Mutating a helical minibinder against a PilZ domain-containing protein

A phenylalanine on a target helix, lying between both helices of the starting binder, was the landmark of this site. The target was a PilZ domain-containing protein from Planococcaceae, and the binder was a 64-residue minibinder. All structures and effects described here came from computational prediction of the interface, not from measurement.

Target sequence: MDTNQREFFRVRFNKPIEGELRISEKDPFQIEIHDVSVKGLRFVSDIDFPLHKKLICNFSILDSSFEVKGSIVRKTKERKSINYGVMLNIEPATFTELFRQLNYYQIRKRKGTLEEV

Starting binder: MSKEEIIEEFFDGFEERIQKLLERLLDNDDDDVSVEEIERLVDKFFEMMEKRLEKLEKLLEKEQ

Predicted starting complex, target first:
């Protein structure tokens, strides 16, 4: 059984969602979040962030707002932007609510009932 | 196995089960099943998970 290659339930947004990224005590940076799971997220930015730095990320899924801790574990340069992979460290209560909202999003996406912001 | 690892494994198992449920409900392309009906089933699944998690957390606390 190939369970180690099974991605956790990762939701790809129809349109990237806007989020905020804080590293250290600096002002937040605006980022475009393209997918989220309970273990990670992927965002795009034109700013060059360092690997393995601890971060805090704020974003909303449907009507729920989240603030999550994590670290950048992967970055890939693209033509005019940088694609980042983040490993999340989420507490159990936040995990449950994030996972619930990701499931609602996926259901509505598959049924074609997502509302515009 | 630490408390954190036990709880993490619990969530991993639950995630797999709900993914299989959604695959059945959504992959059948059943227009008879509304978003609201699927979300109610998901809500029941989360309710069951939360009850089991509460019991698990109480058991882990008793071992302190």
């Amino acid at each position: 059984m190939d369970t180690n290659q099974r991605e956790f339930f990762r939701v790809r947004f129809n349109k990237p969602i806007e989020g905020e990224l804080r590293i250290s005590e600096k002002d937040p940076f605006q980022i475009e979040i393209h997918d989220v799971s309970v273990k990670g997220l992927r965002f795009v930015s034109d700013i060059d962030f360092p690997l393995h730095k601890k971060l805090i990320c704020n974003f909303s899924i449907l009507d729920s707002s989240f603030e999550v801790k994590g670290s950048i574990v992967r970055k890939t340069k693209e033509r005019k932007s940088i694609n980042y992979g983040v490993m999340l460290n989420i507490e159990p209560a936040t995990f449950t609510e994030l996972f619930r909202q990701l499931n609602y999003y996926q259901i509505r996406k598959r049924k074609g009932t997502l509302e515009e912001v | 196995m630490s408390k954190e690892e036990i709880i993490e494994e619990f969530f991993d198992g639950f995630e797999e089960r709900i993914q299989k449920l959604l695959e059945r409900l959504l992959d059948n392309d059943d227009d008879d099943v509304s978003v609201e009906e699927i979300e109610r089933l998901v809500d029941k699944f989360f309710e069951m998970m939360e009850k089991r998690l509460e019991k698990l957390e109480k058991l882990l606390e008793k071992e302190q």

That phenylalanine was the target's F99, in a helical stretch running from P92 to K111, with F8, F9 and K39 nearby. Each trial mutated the parent, meaning the best design so far.

In trial 1, grafting K3N+V33K+D43E onto the parent left its predicted grip about unchanged. On binder helix 2, E43 kept the aspartate's salt bridge to target R100 and hydrogen bond to Y104. Loop residue 33 still bonded to target K111 through its backbone, and position 3 stayed off the interface. The parent was retained.

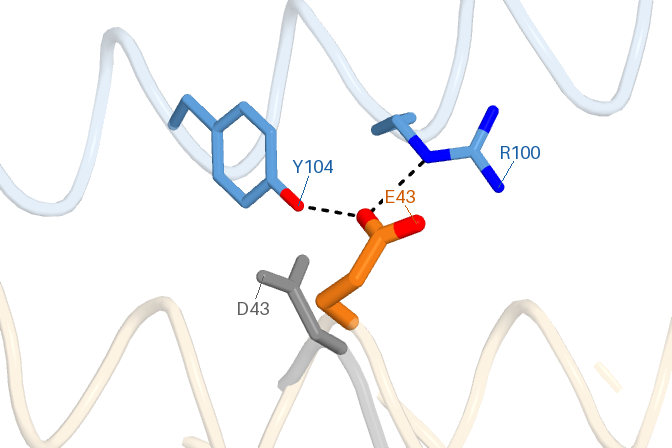
D43E beside target R100 and Y104, with the old side chain gray, the new one orange and target residues blue. These views use one predicted model apiece and draw its polar contacts as dashes; the text follows the consensus of the predictions, so the two can differ.

Under V35A+M49H, in trial 2, predicted affinity moved upward, and the variant became the parent. On helix 2, V35 had rested against target I107, K111 and T113, whereas alanine met only K111. H49 only grazed target T96, which methionine had leaned on. These thinner contacts did not explain the gain.

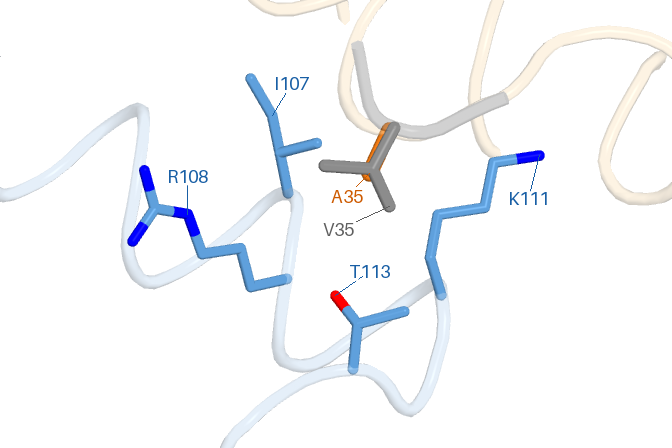
V35A with target I107, R108, K111 and T113.

All told, the E15R+E16S+V42E variant of trial 3 was predicted to bind far more weakly, and it could not be placed reliably. E15, on helix 1, had lain against target F95 and F99, while V42 had brushed N103 and I107. Arginine may have been repelled by target R6, or E42 may have put a charge in greasy surroundings.

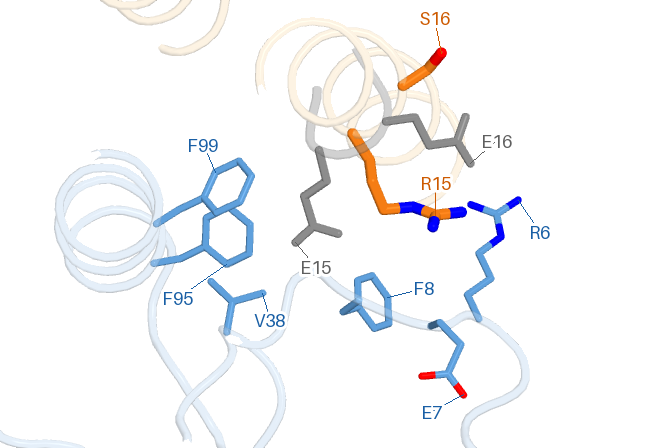
E15R and E16S laid onto the parent's pose, near target R6, F8, F95 and F99.

In trial 4, the Q19T+I38L variant seemed in the prediction to bind more strongly than the parent, and replaced it. T19 on helix 1 settled against target F9, which glutamine had only skimmed, plausibly helped by its methyl group. L38 on helix 2 kept the contact with target I107. Binder E8 and E15 also gained salt bridges to target K39 and R6, and D12 reached target F8.

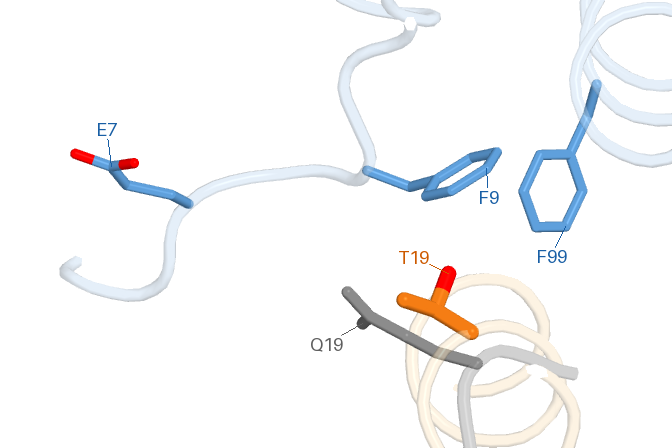
Q19T with target E7, F9 and F99.

Variant L22Y+D27S, trial 5, was modelled as a badly compromised binder. On helix 1, tyrosine kept leucine's contacts with target N103 and I107, reached F8 and F9, and hydrogen-bonded to N103. However, S27 gave up a salt bridge to target R110, and the new contacts of binder E8, D12 and E15 vanished. The larger ring may have displaced the helix.

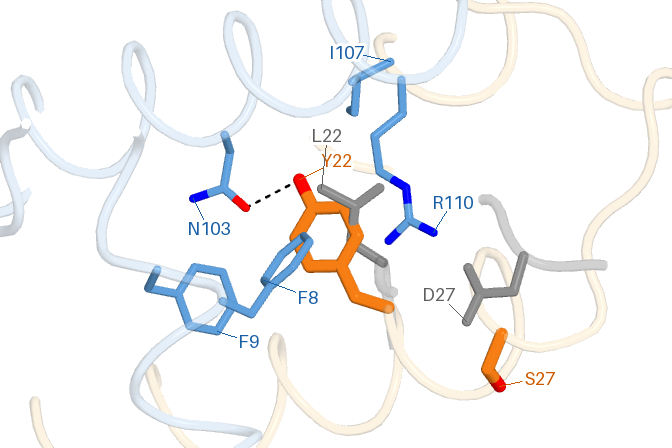
L22Y and D27S with target F8, F9, N103, I107 and R110.

In trial 6, grafting E15Y+D43M onto the parent greatly loosened its predicted grip and left its placement uncertain. E15 had paired with target R6, hydrogen-bonded to the F9 backbone and nestled among F8, F95 and F99. D43 had engaged target R100 and Y104. Losing an acid facing an arginine on each helix was a likely cause.

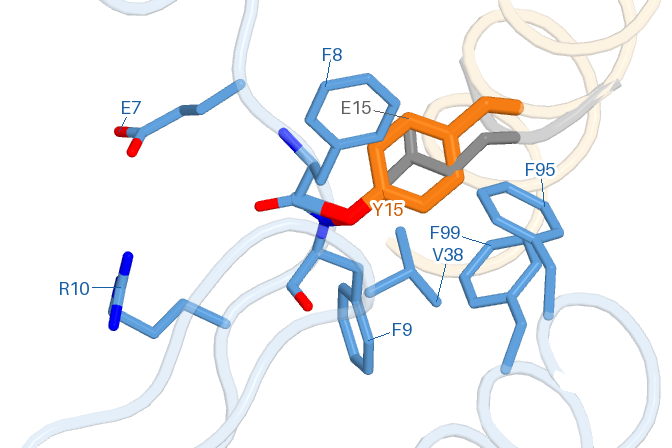
E15Y with target F8, F9, F95 and F99.

Under L38I+F46I, in trial 7, computed affinity moved sharply downward. I38 still met target I107. On helix 2, F46 had spanned target T96, F99 and R100, but isoleucine reached only the latter two and probably filled the space less well. Binder E15 also lost its bond to the target F9 backbone.

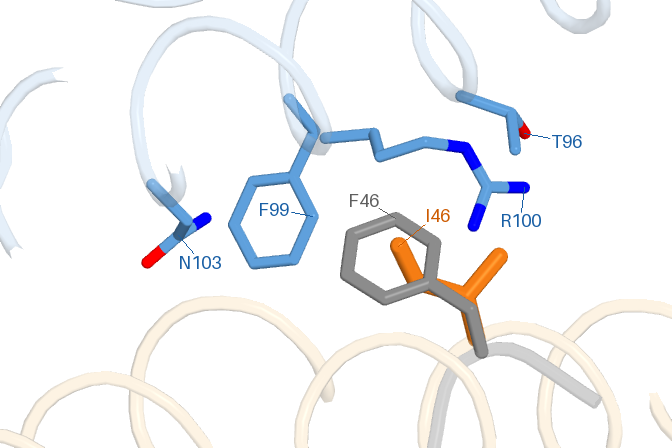
F46I with target T96, F99, R100 and N103.

All told, the E23R variant of trial 8 was expected to bind more weakly. The helix 1 glutamate had made no lasting contact, and arginine only brushed target F8, yet binder E8 and E15 lost their salt bridges. Added positive charge may have suited this arginine- and lysine-rich surface poorly.

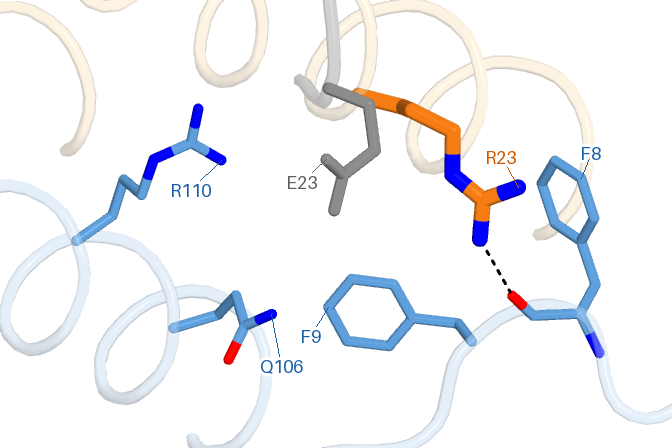
E23R with target F8, F9, Q106 and R110.

In trial 9, the D12E+E39D+D43S variant seemed in the model to bind far less strongly than the parent, with no dependable position on the target. D12 had contacted target R6 and F8. On helix 2, E39 had stretched across target Y104 and I107 to pair with R108. Aspartate may have been too short for that, and S43 had no charge to offer target R100.

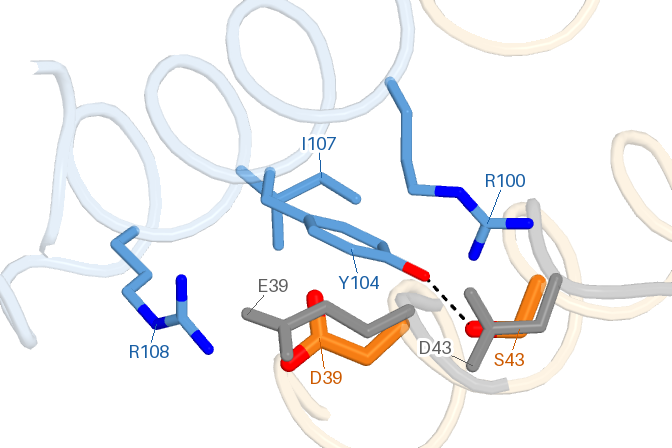
E39D and D43S with target R100, Y104, I107 and R108.

Variant F11H+E15H+E23L, trial 10, behaved in the prediction as a much poorer binder. On helix 1, F11 had covered target P92 and F95, whereas H11 merely grazed T96. H15 stayed against target F95 and F99 but lost the bonds to R6 and the F9 backbone. A new contact between L23 and target F8 apparently did not compensate.

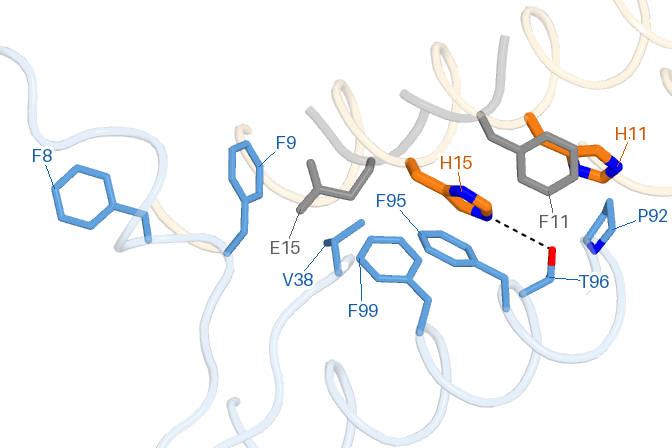
E15H and F11H with target F8, F9, P92, F95, T96 and F99.

In trial 11, grafting F11I+F14L onto the parent markedly loosened its predicted grip. I11 kept target F95 but lost P92. One turn along helix 1, F14 had sat against target F99, which leucine scarcely reached, and binder E15 lost its bridge to target R6. The smaller side chains probably left the target's rings poorly covered.

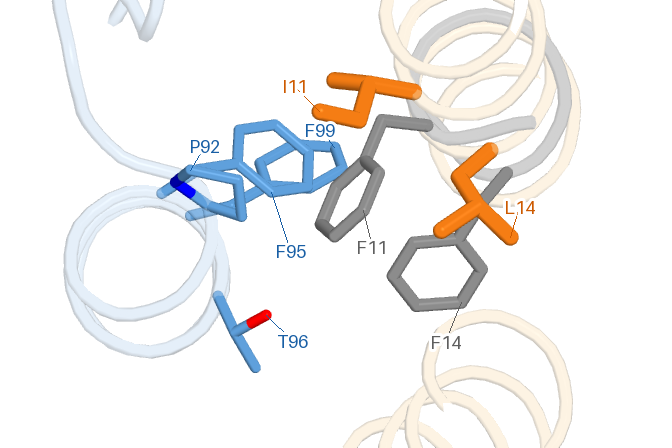
F11I and F14L with target P92, F95, T96 and F99.

Under F46R, in trial 12, predicted affinity moved steeply downward, and no trustworthy complex emerged. This lone mutation exchanged the ring lying on target T96, F99 and R100 for a positive charge. It probably both sacrificed hydrophobic packing and repelled R100.

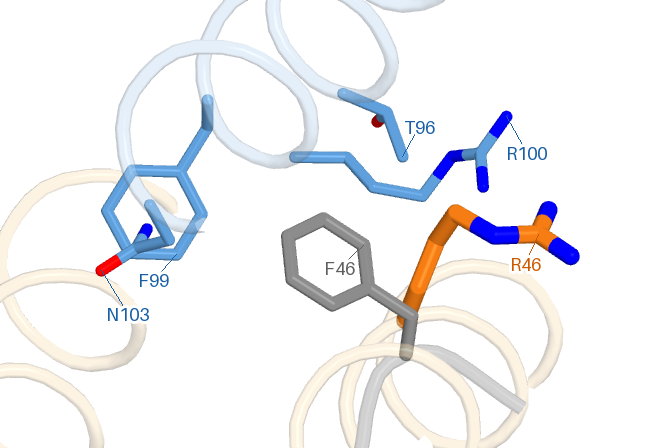
F46R with target T96, F99, R100 and N103.

All told, the F11Q variant of trial 13 was predicted to bind more strongly, and it became the parent. Phenylalanine had offered only nonpolar contact with target P92 and F95. Glutamine stayed against F95 and hydrogen-bonded to T96 and the P92 backbone, while binder I7 took up the packing against P92. The amide seemed to satisfy polar groups that the ring could not.

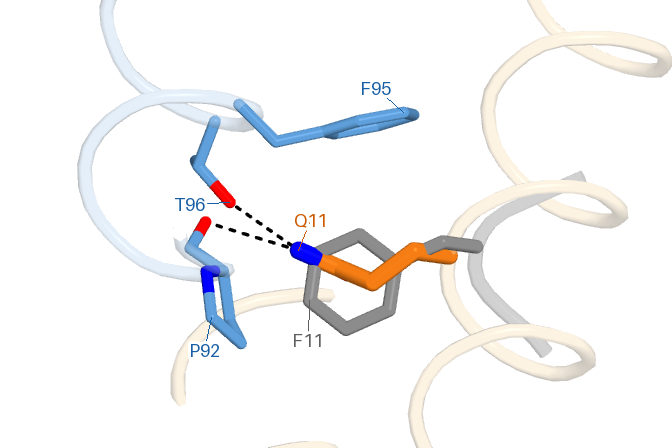
F11Q with target P92, F95 and T96.

In trial 14, the T19W+E39Y+E50Q variant seemed by prediction to bind much less strongly than the parent. W19 met target F9 as threonine had. Y39 lay along target Y104, I107 and R108 but traded the R108 salt bridge for a hydrogen bond, and Q50 on helix 2 lost the bridge to target R100. Neutralizing these acids was a plausible cause, though tryptophan's bulk could have contributed.

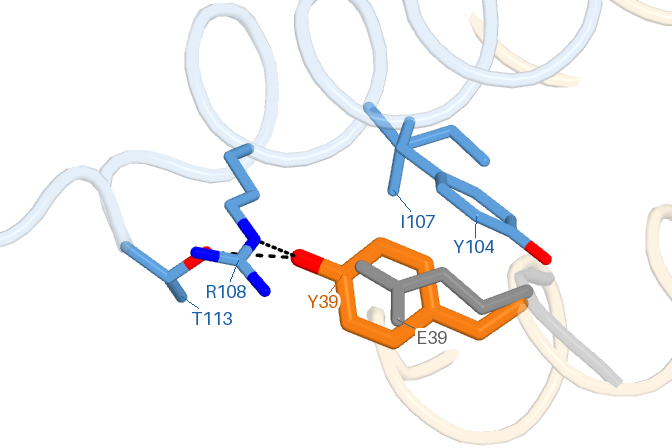
E39Y with target Y104, I107, R108 and T113.

Variant D32G+D43E+L59Y, trial 15, was modelled as an improved binder and became the parent. D43 had by then retained only its hydrogen bond to target Y104, and the longer glutamate restored the bridge to R100. Neither loop position 32 nor helix 2 position 59 contacted the target, but binder D29 and L38 gained contact with target K111. D43E had appeared in the neutral first trial too, so it could not be credited alone.

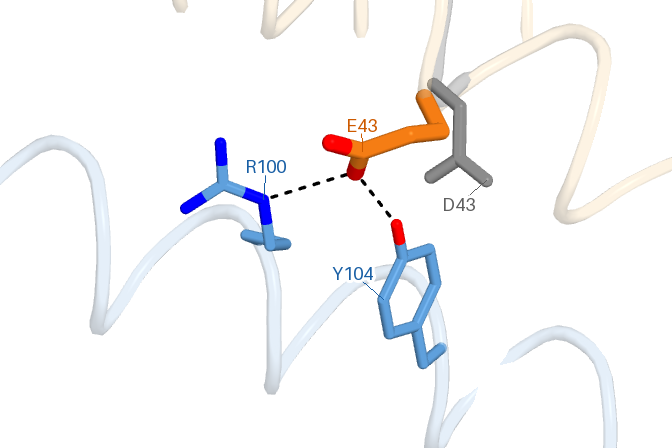
D43E with target R100 and Y104.

In trial 16, grafting V33K onto the parent left its computed grip much the same. Lysine, like valine, bonded to target K111 through the loop backbone, which probably explained the tolerance. Binder D29 and L38 lost their packing against K111 without evident cost, and the parent was retained.

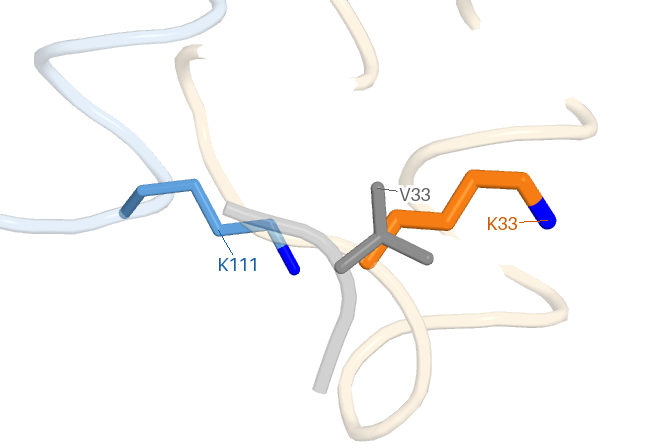
V33K with target K111.

Under E8D+L22F+D29P, in trial 17, predicted affinity moved downward. The shorter D8 no longer reached target K39. L22 had fitted against target N103, Q106 and I107, whereas phenylalanine only skimmed N103. In the loop, P29 exchanged a salt bridge with target K111 for a backbone hydrogen bond. Any of these could have mattered.

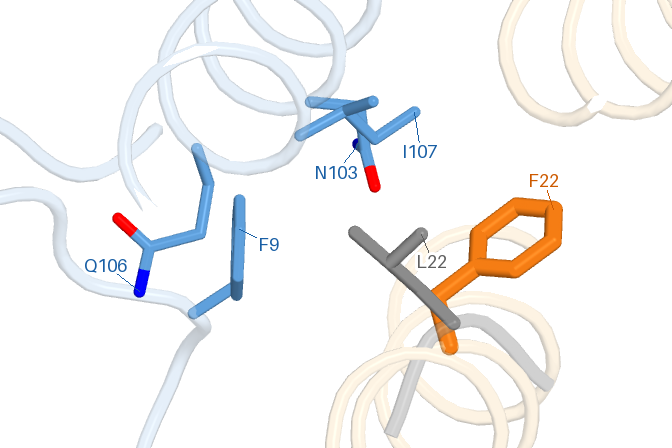
L22F with target F9, N103, Q106 and I107.

All told, the E15M+L38I variant of trial 18 was predicted to bind far more weakly. Methionine fitted among target F8, V38, F95 and F99 but lacked glutamate's bonds to R6 and the F9 backbone, suggesting that hydrophobic contact alone was insufficient there. I38 also lost contact with target K111.

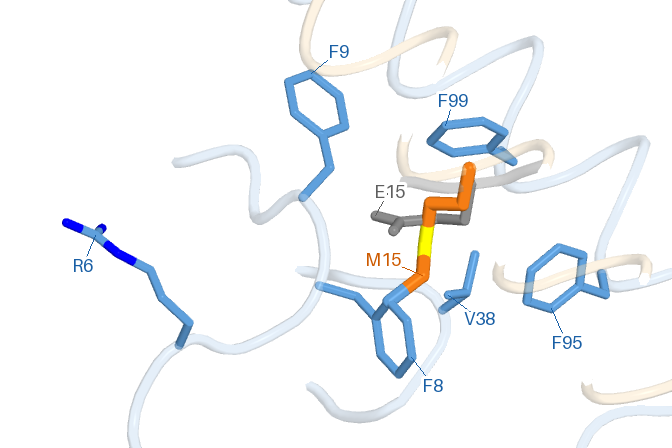
E15M with target R6, F8, F9, V38, F95 and F99.

The best design was the trial 15 variant, carrying F11Q+Q19T+D32G+V35A+I38L+D43E+M49H+L59Y. It had a confidently modelled interface and was predicted to bind far better than the starting binder.

Final binder: MSKEEIIEEFQDGFEERITKLLERLLDNDDDGVSAEELERLVEKFFEMHEKRLEKLEKYLEKEQ

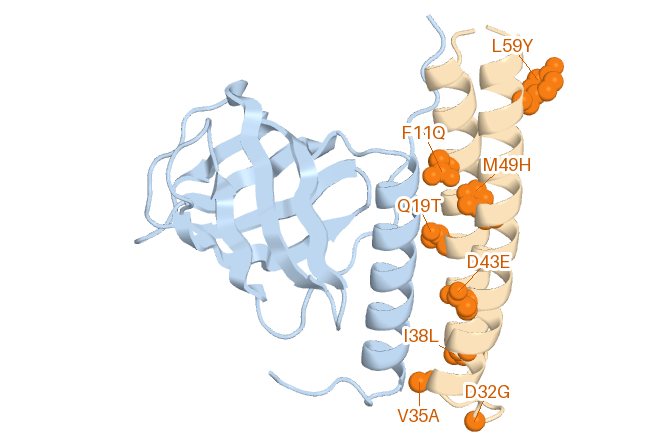
The final complex, with the target pale blue, the binder pale orange and side chains that differ from the start as orange spheres.

Overall, the predictions favored a hydrophobic center bordered by acids. Binder F14 and F46 covered target F99, L22 and L38 lay against target I107, and the compact T19 met target F9. Position 11 did best with glutamine, bonding to target T96 and the P92 backbone. Among the binder's acids, E15 paired with target R6 and bonded to the F9 backbone, E8 paired with K39, D27 with R110, E39 with R108, and E43 and E50 with R100. Position 43 accepted either acid, and position 33 either valine or lysine.

The predictions most directly disfavored arginine at binder positions 23 and 46. Variants that replaced E15, shortened E8 or E39, neutralized position 39 or 43, put a ring at 22, or shrank F14 or F46 also fared worse, although each carried other mutations that may have shared the blame.